The target is an ABC transporter permease from Bacillota.

Target sequence: MPKTGDTFITTLKKAHLEWGNYRFTGTRDVIYGEGYLQIPRTDAKRIGIYNSNHSSSVNTFNCNSADGFLSGVTLKASGSMEAGDVYAKQFQGSGNLQIIGAWFSHISAKIGDRVKVTWTSPTEIKIEKL

Starting nanobody, numbered sequentially along the chain: QVQLVESGGGMVQPGGSLRLSCAASGFTFSKYFMSWVRRAPGKGPEWVSSINGDGSLKLYADSVKGRFTISRDNAKNTLYLQMNSLKPEDTALYYCAKWPLVGSGGRPDWGQGTQVTVSS

Computed backbone of the complex, before any changes:
Amino acid sequence: MPKTGDTFITTLKKAHLEWGNYRFTGTRDVIYGEGYLQIPRTDAKRIGIYNSNHSSSVNTFNCNSADGFLSGVTLKASGSMEAGDVYAKQFQGSGNLQIIGAWFSHISAKIGDRVKVTWTSPTEIKIEKL
Amino acid sequence: QVQLVESGGGMVQPGGSLRLSCAASGFTFSKYFMSWVRRAPGKGPEWVSSINGDGSLKLYADSVKGRFTISRDNAKNTLYLQMNSLKPEDTALYYCAKWPLVGSGGRPDWGQGTQVTVSS
């Protein structure tokens, strides 16, 4: 379980930053502004960041960005649907996949930019472009 | 060519209201995040509010939260900002902005702006 002061840094990669620009599925068109924050596996294990496959775990967090752009938005920690894979792989906007992508546009995010995620309580996080 | 034309500015007393409009053309309006950005005399640009393509996500700067409401009408390709409880600090040139695609590293497209003046 995350605790106040837990933190990790993630580097923005093309897949997470540009997902909504190019991804097309057989059932939906591209969603401009769809984006994710990757959670490195070692940090997910160390902090205890779980997806919905882990019983009794919190997998949604109230999020503020240090620049004030995101205020009180809900992020979901999500991951593989495979049984036994309980660690989260990314944050996504809960109920809206464009929440994180909106922030990426606001900060003019580029591949290689670093984002720091810090727990301000067991259910609250702050995100900051470094 | 992207075109953004703001209107609805003017002079009001503190506590007053204005509704800004932005007519958009040259792109698929409903697919893009849109923003209002303002520039007060002698200051740099300040982000005010943003709205996603279908209007399901609306974001506000702390300084305007509870007073301003962003909306859009995708059938009319028009962005709106309802400004209530206006303060002298809200005096600025207000711009409509189209956000770039995520990850492009690009900058917003801007309109010409519409002046809002709040004066006691």

All structures and binding outcomes here are computed predictions, and none has been measured.

Q: Is binding impaired by L57->M?

A: Yes, it is predicted to be impaired. In the starting design, CDR2 residue L57 rests against the target's helical Q98 and I99. With methionine, the binder cannot be placed reliably, so its new contacts are unknown. Branched leucine may fit this surface better than a longer, more flexible chain. The starting design remains the parent, on which further edits are made.

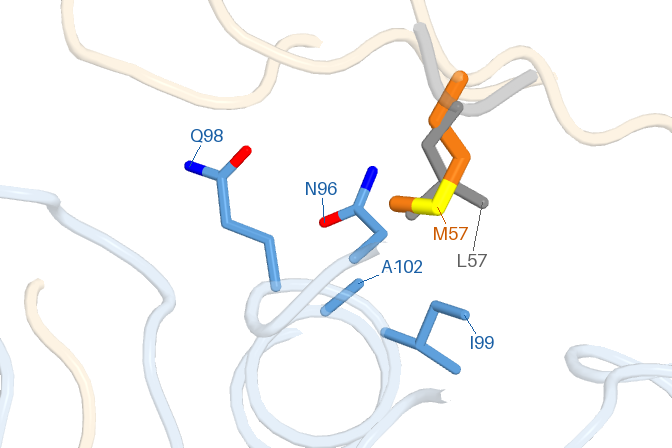
L57->M near target N96, Q98, I99 and A102, with the old side chain gray, the new one orange and target residues blue. Throughout, dashed lines are the polar contacts of just the one model drawn; the description keeps to bonds found in a majority of the models.

Q: After W99->S + L101->D, does the nanobody bind more or less avidly?

A: Far less avidly, by prediction. In the parent's CDR3, W99 lies against target F69, S105 and H106, and L101 against target Y32. The variant has no dependable binding position. Replacing hydrophobic side chains with a small polar one and a charged one probably sacrifices packing, though neither edit is tested alone. Both are dropped.

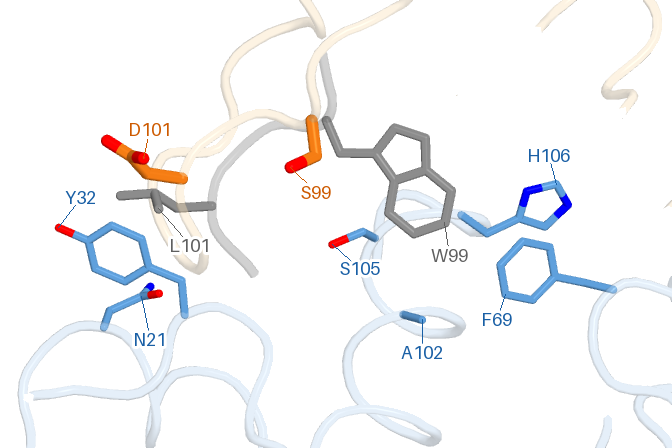
W99->S + L101->D, overlaid on the parent's pose, near target Y32, F69, S105 and H106.

Q: Does K31->I + W99->L raise binding?

A: It does in the model, and this design becomes the parent. In CDR1, I31 gives up lysine's salt bridge to target D29 but still meets target Y32. In CDR3, L99 keeps only S105 of tryptophan's partners. Binder Y32 leaves target Y32, while binder F33 gains target G33 and G101, and the backbone of binder P100 hydrogen-bonds to S105. The smaller hydrophobic residues may let the loops settle closer, but the credit belongs to the pair.

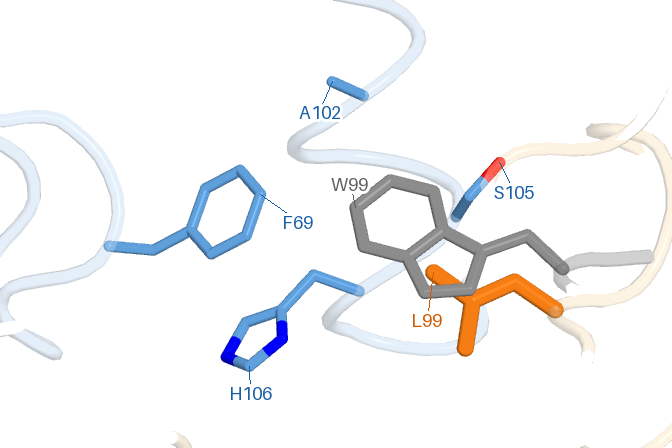
W99->L beside target F69, A102, S105 and H106.

Q: Does the P108->V variant retain less affinity than the parent?

A: No, its predicted affinity is about the same. CDR3 residue P108 only grazes target S108, and valine makes no lasting contact. Binder P100 loses its hydrogen bond to target S105, and binder V102 its contact with target G101, without evident cost. Position 108 seems peripheral, and the parent is kept.

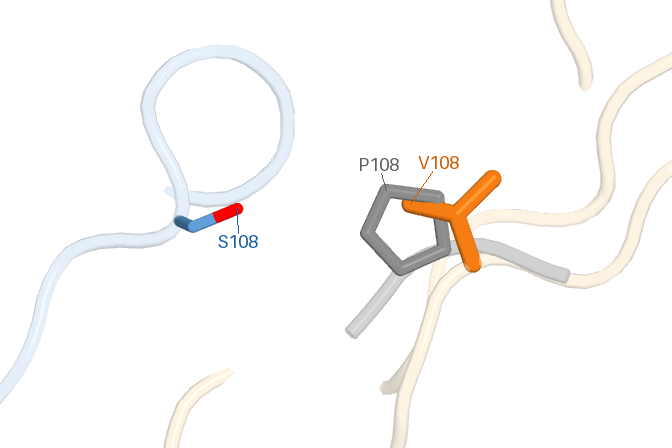
P108->V beside target S108.

Q: Does I31->K + F33->W cost anything in binding?

A: Yes, much of the predicted binding is lost. In the parent's CDR1, I31 touches target Y32, and F33 nestles among target G33, Q98, G101 and A102. The variant cannot be positioned with confidence. Since the starting design accommodates K31, the likelier cause is tryptophan, which may be too large for a spot so near the target's backbone. Neither edit is kept.

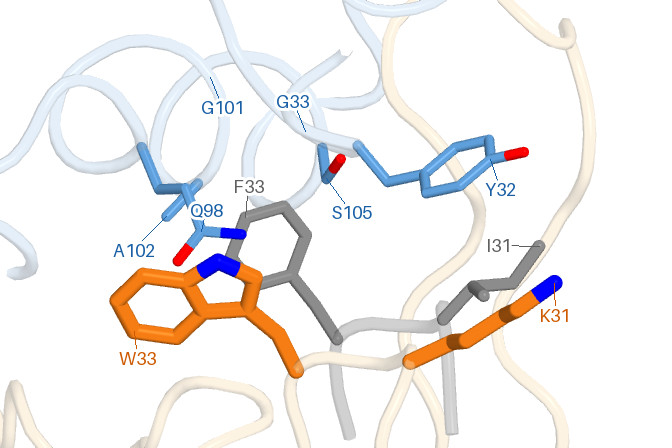
I31->K + F33->W near target Y32, G33, Q98, G101 and A102.

Q: Does N52->L impair binding?

A: Yes, modelled binding weakens. CDR2 residue N52 hydrogen-bonds to target Q98, which a leucine side chain cannot do. L52 instead leans on target N96, Q98 and I99, and the binder shifts. Its I31 and G53 backbones now bond to Q98 and its D54 to N96, but its F33 loses target G33 and Q98. The new bonds apparently do not repay the disturbance, and the parent stays.

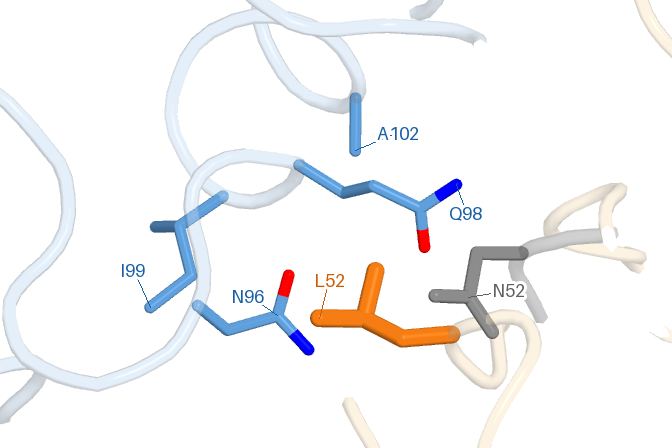
N52->L near target N96, Q98, I99 and A102.

Q: With L99->S + G103->V, is the target bound more or less avidly?

A: Much less avidly, the prediction suggests. In CDR3, S99 only brushes target S105, where leucine sits snugly. V103 reaches target E18, which glycine hardly meets, but binder F33 loses target G33 and G101. Lost hydrophobic bulk at 99, lost backbone freedom at 103, or both could be responsible. The edits are discarded.

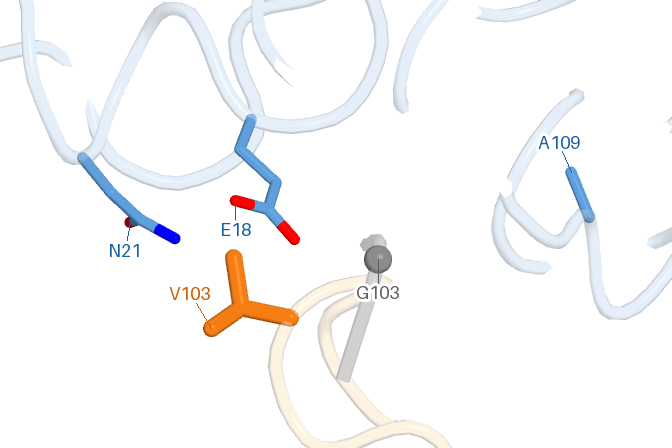
G103->V near target E18, N21 and A109.

Q: Is binding raised by L57->P?

A: No, predicted binding falls sharply. The parent's L57 contacts target I99, and the proline variant finds no reliable placement. Proline shortens the side chain's reach and constrains the backbone, which may distort CDR2. With methionine also faring poorly, this position seems to need more than hydrophobicity alone. Leucine stays.

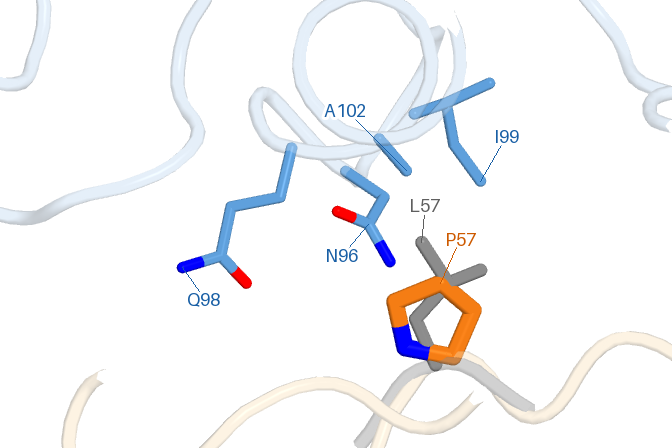
L57->P near target N96, Q98, I99 and A102.

Q: Does the S50->V + N52->S design hold less affinity than the parent?

A: No, it is predicted to hold more, and it becomes the parent. In CDR2, V50 keeps serine's contact with target F69, offering the ring a greasier partner. S52 preserves the hydrogen bond to target Q98. Binder D54 and S56 now bond to Q98 too, and the S56 backbone bonds to target N96. A shorter polar residue at 52 may make room for this network, although the two edits' effects cannot be separated.

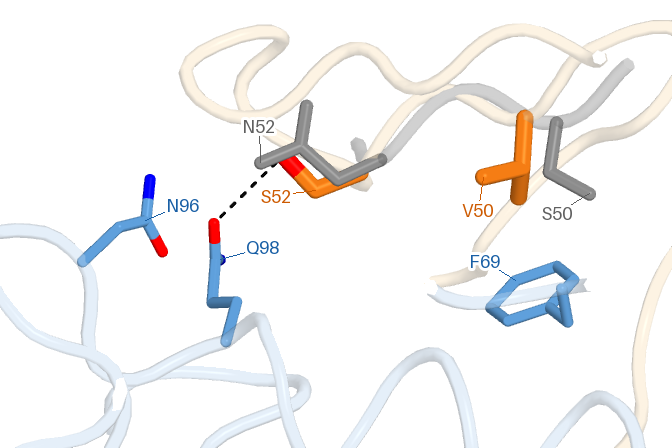
S50->V + N52->S near target F69, N96 and Q98.

Q: Is there a binding cost to I31->Y + L59->Q?

A: Yes, the computed cost is large. Binder Y31 still contacts target Y32. In CDR2, however, leucine's packing against target F69 gives way to glutamine's glancing contact with F69, S71 and V73, and binder D54 loses its bond to target Q98. A polar amide plausibly suits this hydrophobic patch poorly, though tyrosine may contribute to the loss. The parent is unchanged.

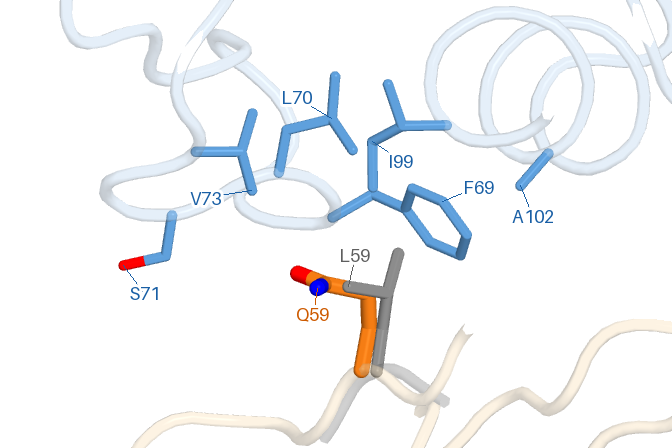
L59->Q near target F69, L70, S71 and V73.

Q: Is binding impaired by P100->M + V102->Q?

A: Yes, it is expected to weaken. In CDR3, M100 keeps the backbone bond to target S105, and Q102 the one to target N21. Glutamine adds hydrogen bonds to the target backbone at L17 and E34 but loses valine's contacts with G101 and F104. Binder F33 also loses target Q98 and G101, and binder D54 its bond to Q98. The longer side chains may unsettle the fit, and neither is carried forward.

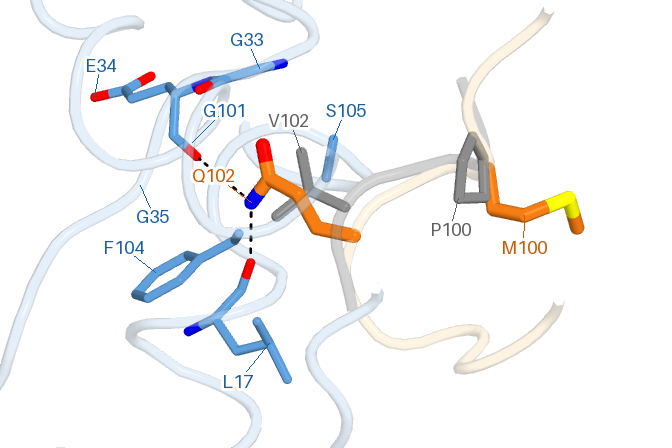
P100->M + V102->Q near target L17, E34, G101, F104 and S105.

Q: After F33->T, does the nanobody bind more or less avidly?

A: Less avidly, according to the model. The CDR1 phenylalanine spans target G33, Q98, G101 and A102, whereas threonine holds no stable contact, probably because it is too short. A backbone bond between binder G105 and target A109 also disappears. This lone edit points to the ring's value, and F33 is retained.

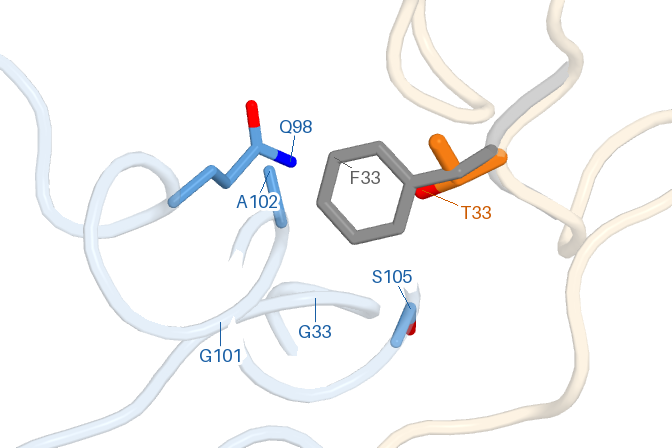
F33->T near target G33, Q98, G101 and A102.

Q: Does V102->A raise binding?

A: It does, by prediction, and this design is the new parent. Binder A102 gives up target G33 and G101 but keeps L17, F104 and the backbone bond to N21. Elsewhere in CDR3, P100 gains contact with target S108, and G103 replaces G105 in bonding to the backbone of target A109. Trimming the side chain may let the loop seat more comfortably.

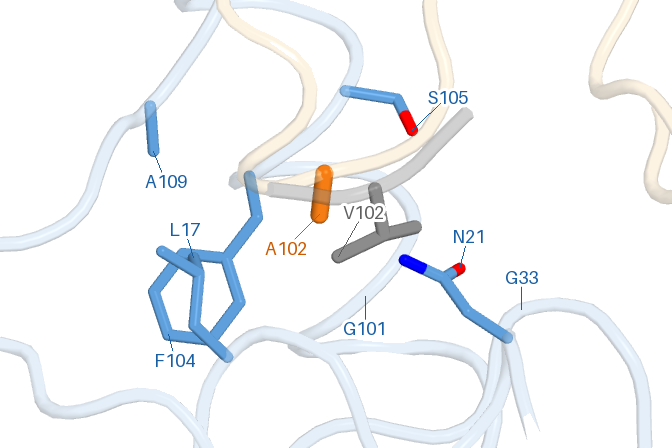
V102->A near target L17, N21, F104 and A109.

Q: Does I31->K + F33->W, made on this parent, leave less affinity?

A: Yes, predicted affinity is far lower. Here binder I31 meets target Y32, and binder F33 fits against target G33, Q98, G101, A102 and S105. As before, this pair yields no trustworthy pose, so the intervening CDR2 and CDR3 edits do not rescue it. Crowding by tryptophan remains a plausible cause, and the parent stands.

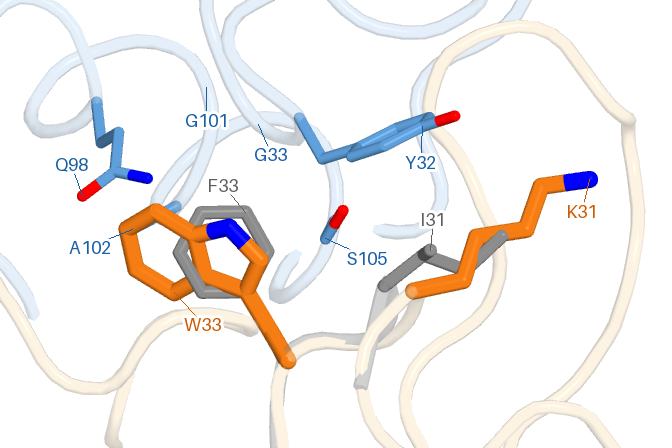
I31->K + F33->W, overlaid on the parent's pose, near target Y32, G33, Q98, A102 and S105.

Q: Does G103->D cost any binding?

A: Yes, a great deal in the model. The parent's G103 forms a backbone-to-backbone hydrogen bond with target A109, while the variant's placement is uncertain. Aspartate adds bulk and charge and restricts the backbone, any of which could prevent this close approach by CDR3. Glycine is kept.

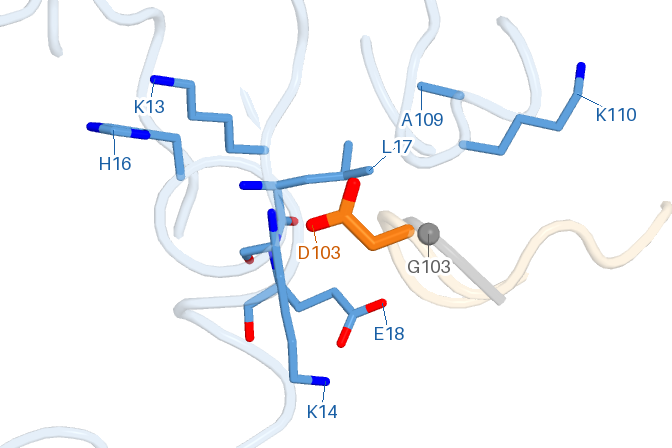
G103->D, overlaid on the parent's pose, near target K14, L17, E18, A109 and K110.

Q: Does L59->I + G106->L impair binding?

A: Yes, computed binding declines. I59 in CDR2 still meets target F69, and L106 in CDR3 skims target S108 just as glycine does. Binder S56 loses its backbone bond to target N96, but the contacts at the edited positions do not explain the result. Both edits are set aside.

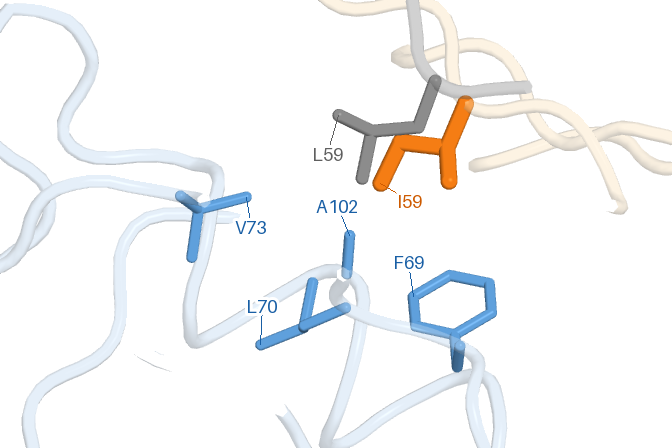
L59->I near target F69, L70, V73 and A102.

Q: After I31->N + F33->G, is the target bound more or less avidly?

A: Far less avidly, by prediction. Binder N31 still touches target Y32, but glycine at 33 loses all of the ring's steady contacts. In CDR3, L99, P100 and A102 also part from target S105, S108 and L17, respectively. The ring may help seat that neighbouring loop, although an effect of N31 cannot be excluded. The parent stays.

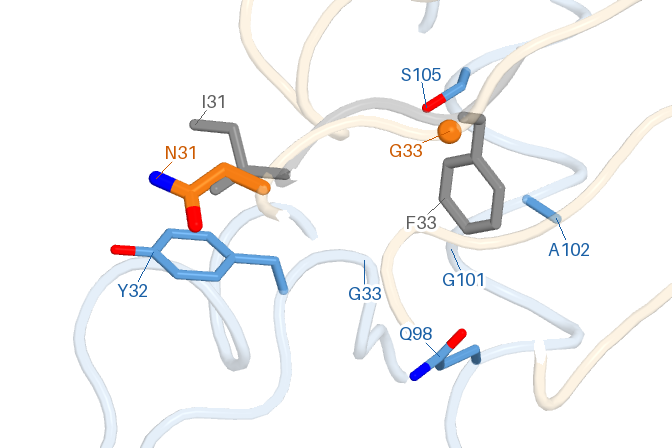
I31->N + F33->G near target Y32, G33, Q98, G101, A102 and S105.

Q: Which design is best overall?

A: The one carrying K31->I + S50->V + N52->S + W99->L + V102->A. It is predicted to bind far better than the starting design, and its interface is modelled with confidence.

Final sequence: QVQLVESGGGMVQPGGSLRLSCAASGFTFSIYFMSWVRRAPGKGPEWVSVISGDGSLKLYADSVKGRFTISRDNAKNTLYLQMNSLKPEDTALYYCAKLPLAGSGGRPDWGQGTQVTVSS

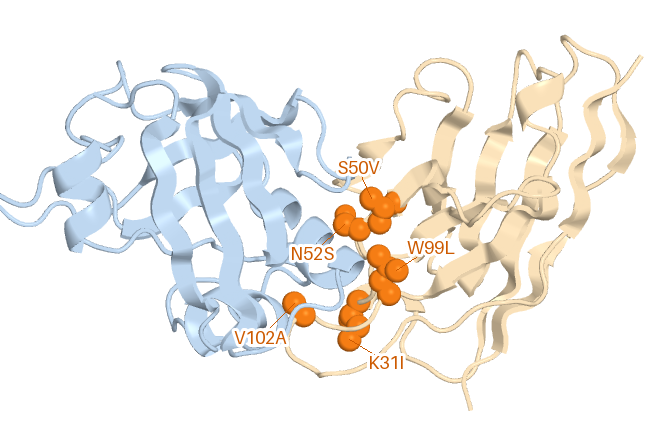
The final complex, with the target pale blue, the binder pale orange and side chains that differ from the start as orange spheres.

Q: What does this target want from a binder?

A: The predictions favor closely sized hydrophobic side chains beside a compact polar network. In CDR1, they favor F33 against target G33 and the helical surface from Q98 to S105, with I31 beside target Y32. In CDR2, they favor L57 near target I99, and V50 and L59 joining framework W47 around target F69. The small polar S52, D54 and S56 supply hydrogen bonds to target Q98. In CDR3, they favor L99 against target S105, a small A102 against target L17 and F104, and G103 close to target A109, with the loop's backbone providing hydrogen bonds.

The predictions disfavor threonine at binder position 33, leucine at 52, methionine or proline at 57, and aspartate at 103. Evidence from paired edits, which is less direct, also argues against tryptophan or glycine at 33 and polar replacements at 59, 99, 101 and 102. Added bulk is no sure route to better predicted binding, since every improving design here makes at least one side chain smaller.